A minibinder against the bacterial nuclease RuvC

RuvC is the bacterial crossover junction endodeoxyribonuclease, the enzyme that cuts Holliday junctions during recombination. The site considered here comprises a strand, the loop that follows it, and a neighbouring helix bearing several acidic side chains.

Target sequence: MKNGPRNSQKQARRILGIDPGLATTGLGLIEADERRQLTVLEWLTISTAAGLPLSDRLEEIRKDLLTYLQEHRPDLAVVERLFFSTNVKTAFDVAQVRGVILLTLAEQGIACLEPNPLTLKSCITGDGRADKRQMQDMLCRILDLKEIPKPDDAADALALAVFGAMQQQGLGIEGRA

The starting design is a helical minibinder of 70 residues: DDAEFARRARRTLLLLKRQSAIGGMTEAVREQYRALLRRIRARLARGGMSEKNRIRLEHLIRVIEEQLRQ

Folding the sequences together gives this model.
């Protein structure tokens, strides 16, 4: 069997970072080209009204996400693994949204990475204990942004997308790095 | 019905957010946000919608207004 040189496909890859939240879910889409250059394509938030029942809010998030996935067709999604915190109420809300997101990705056949916070921070800054400002500063440098996108949920989603791009580029898996 | 209106308004808002991310907040995009805002306000002014859908539309108004301030 003979194919031409089997470099990774020379097409740019689209990576979607998703930062789950009941009130606000962040989306960050980047493109990684074959030369490992990262371009921000867009960022936005999906929001739901606090006055609605949980089931209605989850349904709205799912519908918005599904529409987004069908129109953008990312090659990879990245959703942070739930990290235990002292706010139990928020943790439950995030877990429920995260479950809906993961199901929707699976139904669309989109592969998903699930970094924990330490792994994400280590990848972006080289320091698993980096604070929020350190993460945002490095994200701006990596994506060549003059200032961090707002709101924070969108910026967090872009950081996840960058993580996915770095893993897909094989910086410690496929190449000498 | 009012649920269908709310769903379509929400979808239109998502599309506008994506357009502004690709092409920026051009005057053409701003005018589309304003048009959507006018339609939502007109629908609320007619009344006759469920509490949930009123809450949805009021939420969309706040989101649109935030976008227009950028």
């Amino acid at each position: 069997m003979k194919n031409g040189p089997r470099n990774s496909q020379k097409q740019a890859r689209r990576i979607l970072g998703i930062d789950p939240g009941l009130a606000t879910t962040g989306l960050g889409l980047i493109e990684a080209d074959e030369r490992r250059q990262l371009t921000v394509l867009e960022w936005l938030t999906i929001s739901t009204a606090a006055g609605l029942p949980l089931s209605d809010r989850l349904e709205e998030i799912r519908k918005d996400l599904l529409t987004y996935l069908q129109e953008h067709r990312p090659d990879l999604a990245v959703v942070e693994r739930l990290f235990f915190s002292t706010n139990v109420k928020t943790a439950f809300d995030v877990a429920q949204v995260r479950g809906v997101i993961l199901l929707t990705l699976a139904e669309q056949g989109i592969a998903c990475l699930e970094p924990n916070p330490l792994t994400l921070k280590s990848c972006i800054t080289g320091d698993g204990r980096a604070d929020k400002r350190q993460m945002q500063d490095m994200l701006c440098r990596i994506l060549d942004l003059k200032e961090i996108p707002k709101p924070d949920d969108a910026a967090d989603a872009l950081a996840l997308a960058v993580f996915g791009a770095m893993q897909q580029q094989g910086l410690g898996i496929e190449g000498r790095a | 019905d009012d649920a269908e209106f709310a769903r379509r308004a929400r979808r239109t808002l998502l599309l506008l957010k994506r357009q502004s991310a690709i092409g920026g907040m051009t005057e053409a995009v701003r005018e589309q946000y304003r048009a959507l805002l006018r339609r939502i306000r007109a629908r609320l002014a007619r009344g006759g919608m469920s509490e949930k859908n009123r809450i949805r539309l009021e939420h969309l108004i706040r989101v649109i207004e935030e976008q227009l301030r950028q």

The binder meets the site with its first and third helices. Each candidate is made from the best design so far, called the baseline, and compared with it. All structures and binding effects are computed rather than measured, and may be mistaken.

The first candidate combines R11Y and R56M. Binder Arg11, in the first helix, forms a salt bridge with target Glu71. Binder Arg56, in the third, lies against target Leu52 and pairs with Asp56 and Glu60. The mutant is predicted to bind far less avidly than the baseline. No reliable bound arrangement emerges. Lost charge pairing is a plausible cause, though the effects of the substitutions cannot be separated.

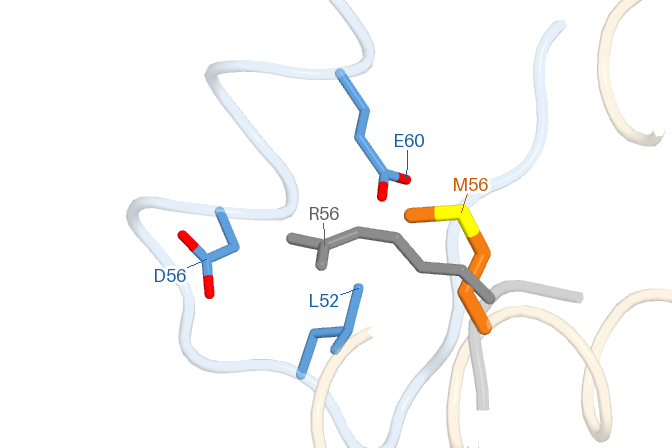
R56M beside target Leu52, Asp56 and Glu60, with the old side chain in gray, the new one in orange and target residues in blue. Only one of the repeated predictions is pictured each time, with dashes for its possible hydrogen bonds; a bond that most other predictions lack is treated as absent in the text.

The next candidate pairs L14K with R56K, replacing that same Arg56 and a first-helix leucine that rests on target Asp64. Once these substitutions are made, the predicted interaction is severely undermined, and the binder's placement becomes uncertain. Lysine keeps the charge at position 56, so the loss may reflect arginine's reach and hydrogen-bonding geometry, the leucine's packing, or both.

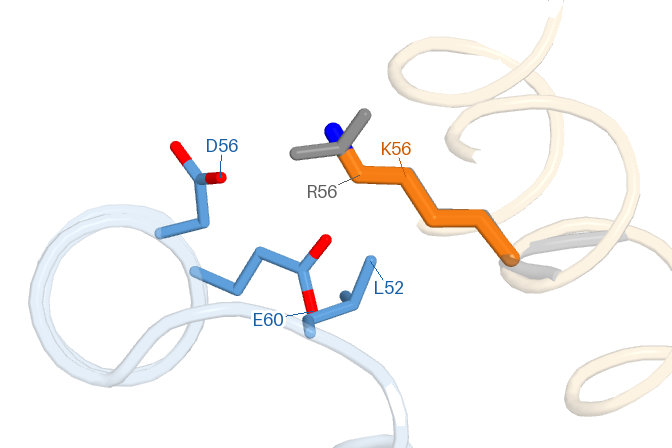
R56K laid onto the baseline pose, near target Leu52, Asp56 and Glu60.

R10P and K52M come together. Binder Arg10 hydrogen-bonds to the backbone of target Ser47 and forms salt bridges with Glu60 and Asp64. Binder Lys52 touches target Leu52 and Pro53 and pairs with Asp56. This form is expected to grip the target much less tightly. Its contacts cannot be assigned with confidence. Both substitutions remove a positive charge, and proline may also distort the first helix.

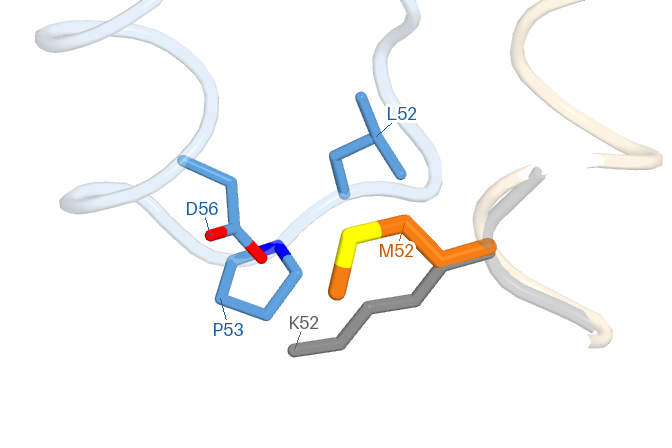
K52M superimposed on the baseline pose, with target Leu52, Pro53 and Asp56.

R56Q alone changes the binder arginine that pairs with target Asp56 and Glu60. The mutant is predicted to bind far less avidly than the baseline, with no well-defined complex. Glutamine can form hydrogen bonds but is shorter and neutral, which suggests that polarity alone does not satisfy this acidic patch.

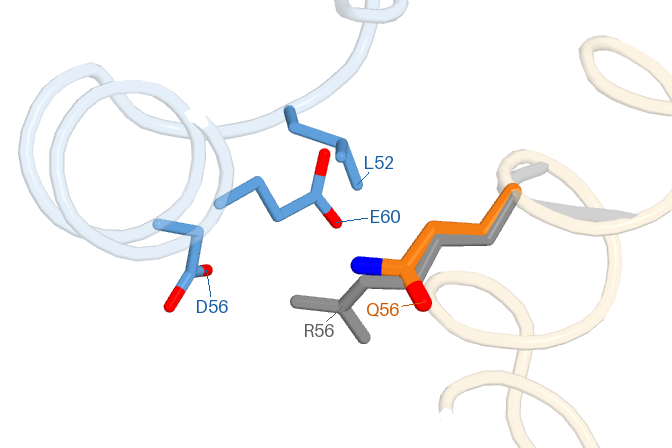
R56Q laid onto the baseline pose, beside target Leu52, Asp56 and Glu60.

R10K and L14F alter successive turns of the first helix, where binder Arg10 links target Ser47 to Glu60 and Asp64, and binder Leu14 also meets Asp64. With both in place, the computed interaction is greatly weakened. No dependable pose is available to explain why. Lysine may be unable to span backbone and carboxylates as arginine's branched tip does, but the larger phenylalanine could also contribute.

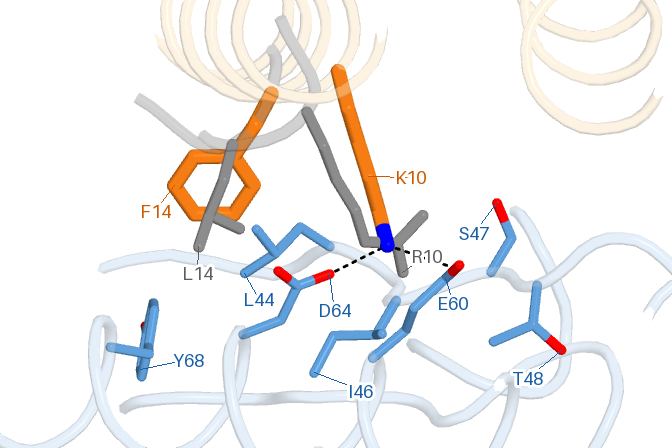
R10K and L14F among target residues including Leu44, Ile46, Ser47, Glu60 and Asp64.

H59S shortens a third-helix histidine that hydrogen-bonds to target Ser47 and lies across Ser47, Thr48 and Ala49. The H59S form is expected to grip far less tightly, and it cannot be placed reliably on the target. Serine offers a hydroxyl group but probably lacks the ring's reach and surface where the target strand turns into the loop. The starting design remains the baseline.

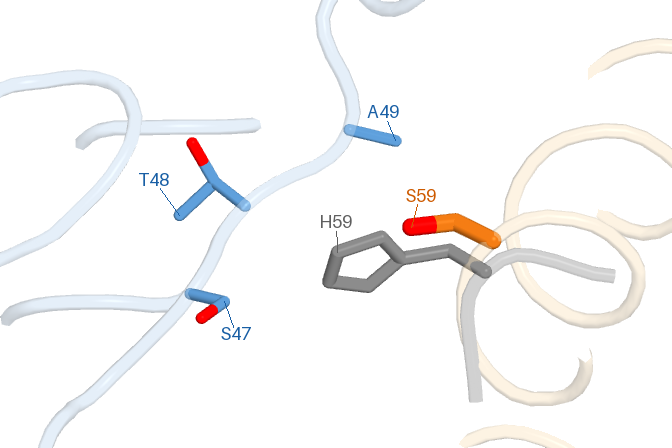
H59S next to target Ser47, Thr48 and Ala49.

R7W replaces a first-helix arginine that has no persistent contact with the target. The mutant is predicted to bind more avidly, and it becomes the baseline. Trp7 lies against target Glu59, Glu60 and Lys63. Elsewhere, binder Arg11 gains contact with target Thr67 and binder Arg56 pairs with target Glu59, while binder Lys52 leaves target Pro53. The benefit might come from the added packing, or from removing a positive charge near target Lys63.

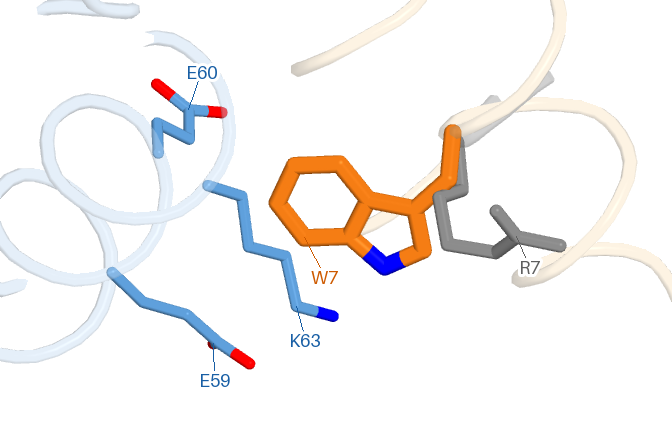
R7W with target Glu59, Glu60 and Lys63.

On this background, L15G accompanies R56M. Binder Leu15 only grazes target Glu71, while binder Arg56 now touches target Leu52 and pairs with Glu59 and Glu60. Once the substitutions are made, the modelled interaction is badly undermined. Gly15 has no lasting contact, and Met56 rests on target Glu60 without a salt bridge. Binder Lys52 picks up target Glu59, and binder Arg11 loses target Thr67. The missing arginine is a likely cause, although glycine may also loosen the helix.

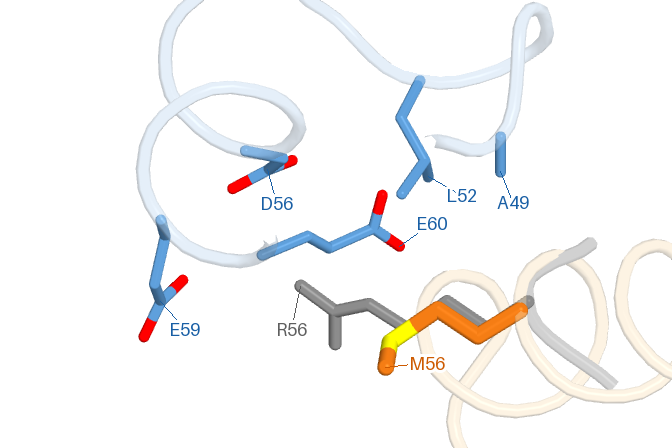
R56M amid target Ala49, Leu52, Asp56, Glu59 and Glu60.

K17Q changes a first-helix lysine that touches target Leu44 and hydrogen-bonds to the backbone of Thr45. This form is expected to grip about as tightly as the baseline, which stays in place. Gln17 keeps those contacts and adds a hydrogen bond to the Thr45 side chain. However, binder Trp7 loses target Glu59 and Glu60, and binder Leu14 loses target Thr67, so gains and losses may cancel.

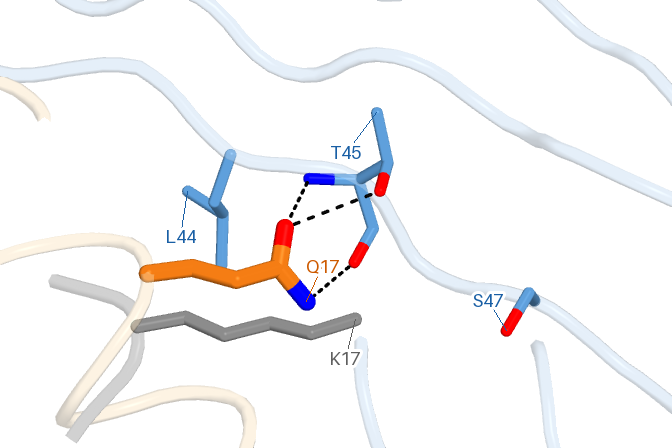
K17Q alongside target Leu44, Thr45 and Ser47.

R56Q is next made in the Trp7 baseline, where the arginine pairs with target Glu59 and Glu60. The mutant is predicted to bind much less avidly and has no trustworthy pose. The tryptophan apparently cannot compensate for losing the arginine.

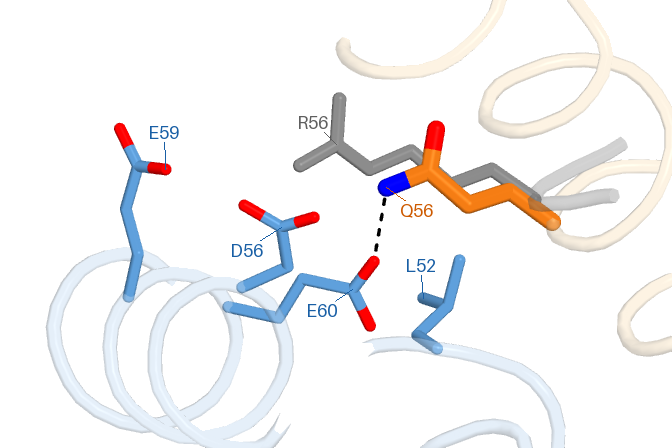
R56Q near target Leu52, Asp56, Glu59 and Glu60.

Another candidate joins K17Q to Q67F. Binder Lys17 meets target Leu44 and Thr45, whereas binder Gln67, late in the third helix, has no regular partner on the target. Once both are replaced, the predicted interaction is strengthened, and both substitutions enter the baseline. Gln17 again bonds to the backbone and side chain of target Thr45, which Phe67 only brushes. Binder Ala21 gains target Glu42 and binder Lys52 regains target Pro53, while Trp7 and Leu14 shed the same contacts as with K17Q alone. Since that single substitution changes little, Phe67 seems to make the difference, by itself or with Gln17, though its faint contact does not explain how.

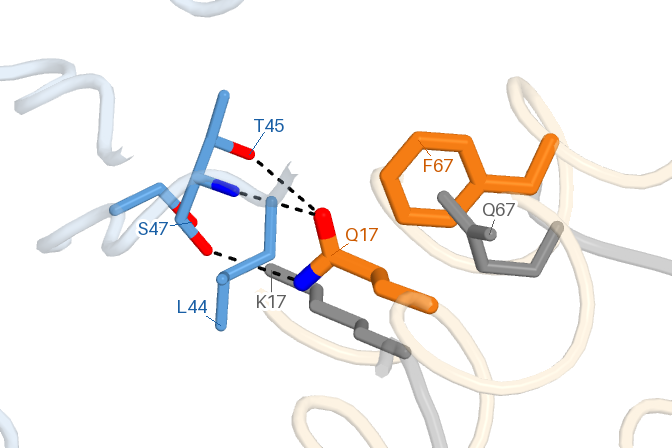
K17Q and Q67F with target Leu44, Thr45 and Ser47.

R10E and R56Q replace binder arginines that share target Glu60 as a partner, with Arg10 also reaching target Asp64 and Ser47. This form is expected to grip far less tightly, and its position on the target is unresolved. Glutamate at position 10 would probably be repelled by the acidic helix, but R56Q alone is already very costly in earlier baselines.

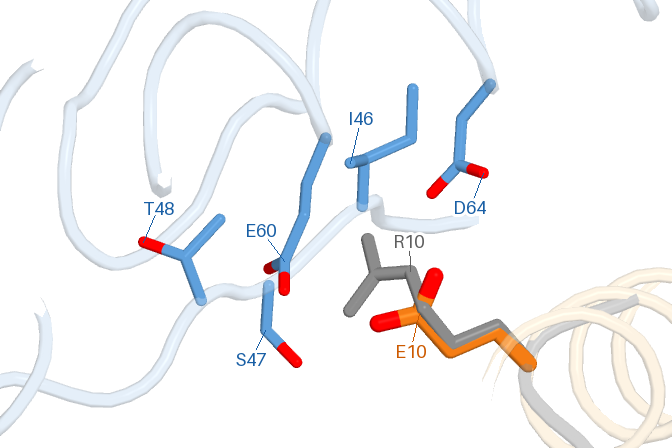
R10E overlaid on the baseline pose, with target Ile46, Ser47, Thr48, Glu60 and Asp64.

R11N is combined with L14F. Binder Arg11 pairs with target Glu71, and binder Leu14 sits against target Leu44 and Asp64. The mutant is predicted to bind less avidly than the baseline. Asn11 makes no sustained contact, while Phe14 keeps the leucine's partners and adds target Ile46. The extra packing may fail to repay the lost salt bridge, though neither substitution is examined alone.

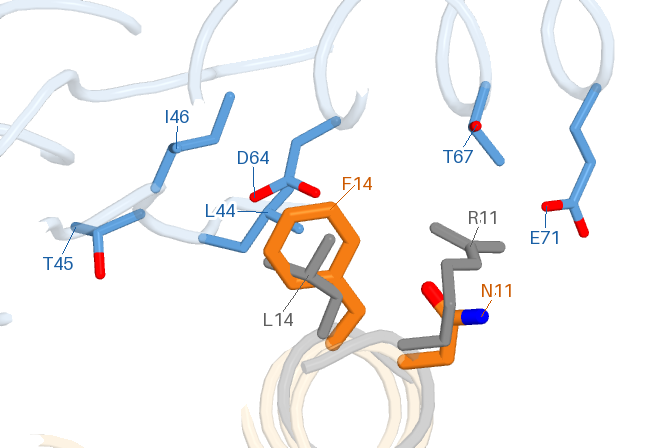
R11N and L14F facing target residues including Leu44, Ile46, Asp64 and Glu71.

W7N replaces the binder tryptophan, which by now rests only on target Lys63. Once it is made, the computed interaction is essentially preserved, and the baseline keeps Trp7. Asn7 scarcely reaches Lys63, and binder Lys52 loses contact with target Pro53. A large ring thus seems dispensable here, and the earlier gain may owe more to the removal of arginine.

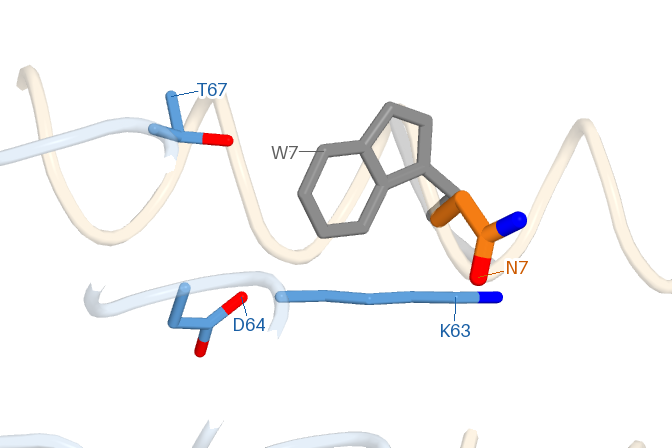
W7N near target Lys63, Asp64 and Thr67.

R56Y puts an aromatic ring where the binder arginine lies against target Leu52 and Glu60 and forms a salt bridge with the latter. The R56Y form is expected to grip much less tightly. Tyr56 touches the same residues but cannot pair by charge, and packing is lost between binder Lys52 and target Pro53 and between binder His59 and target Ser47. Filling the space appears to be no substitute for the salt bridge.

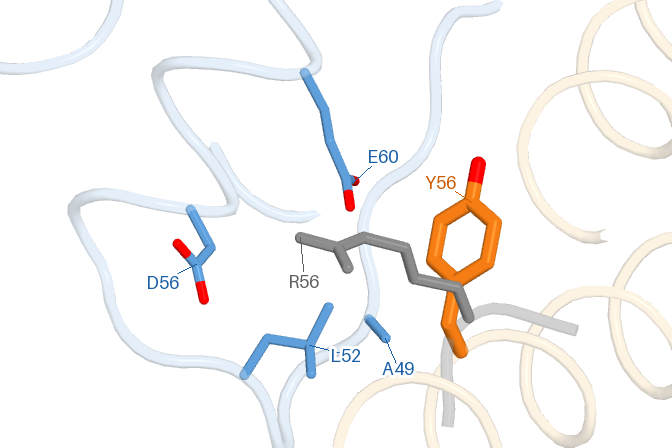
R56Y beside target Ala49, Leu52, Asp56 and Glu60.

A21S adds a hydroxyl group to a first-helix alanine that sits against target Glu42 and Trp43. The mutant is predicted to bind more avidly and becomes the baseline. Ser21 retains the packing and adds a hydrogen bond to the backbone of Trp43. It probably satisfies an exposed polar group on the target strand while adding little bulk.

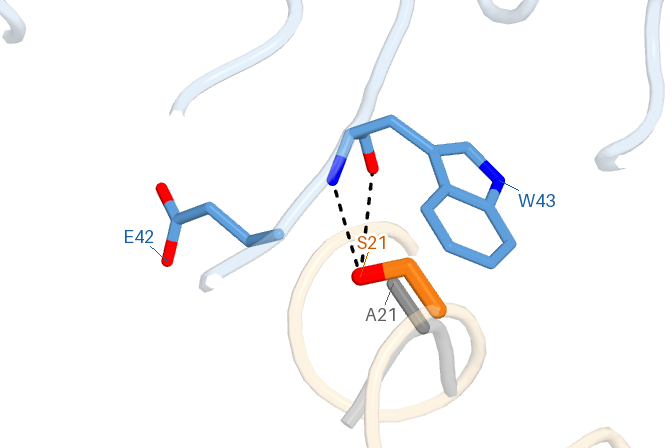
A21S with target Glu42 and Trp43.

L60I alters a third-helix leucine with no consistent target contact. Once it is made, the predicted interaction stays much as in the baseline, which keeps Leu60. Ile60 likewise does not engage the target, so this conservative exchange presumably leaves the interface undisturbed.

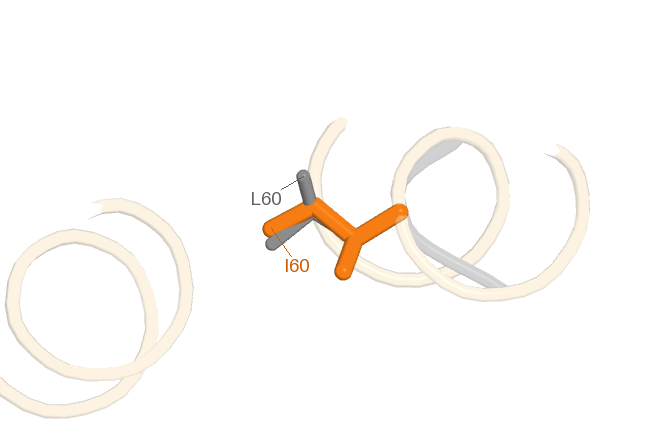
L60I, with no target residue close enough to be drawn.

The best design overall carries R7W, K17Q, A21S and Q67F. It is predicted to bind far better than the starting design, through a confidently modelled interface.

Final sequence: DDAEFAWRARRTLLLLQRQSSIGGMTEAVREQYRALLRRIRARLARGGMSEKNRIRLEHLIRVIEEFLRQ

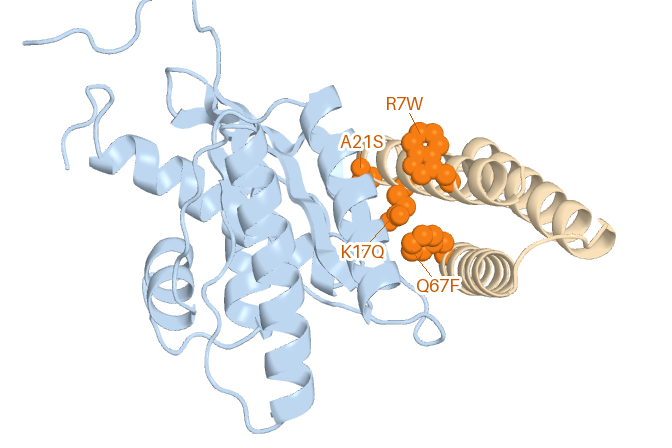
The final complex, with the target in pale blue, the binder in pale orange and the side chains that differ from the start as orange spheres.

The predictions favor a binder that presents positive side chains to the acidic residues of RuvC and hydrogen-bonding groups to its strand. The clearest preferences are for arginine at binder position 56, paired with target Glu60, and histidine at position 59, against target Ser47 to Ala49. Binder Arg10, Arg11 and Lys52 supply further salt bridges and Leu14 supplies nonpolar packing, although their value is inferred only from combined substitutions. Binder Arg18, paired in the final complex with target Glu42, and binder Ile55, on target Gly51 and Leu52, also belong to the interface but are never varied.

Along the target strand, the predictions favor a small hydrogen-bonding serine at binder position 21, and glutamine at 17 together with phenylalanine at 67. Position 7 appears to suit an uncharged residue, large or small, and position 60 accepts leucine or isoleucine. The changes to avoid are shrinking His59 to serine and exchanging the salt-bridging arginines, above all Arg56, for neutral side chains, even ones that preserve the packing.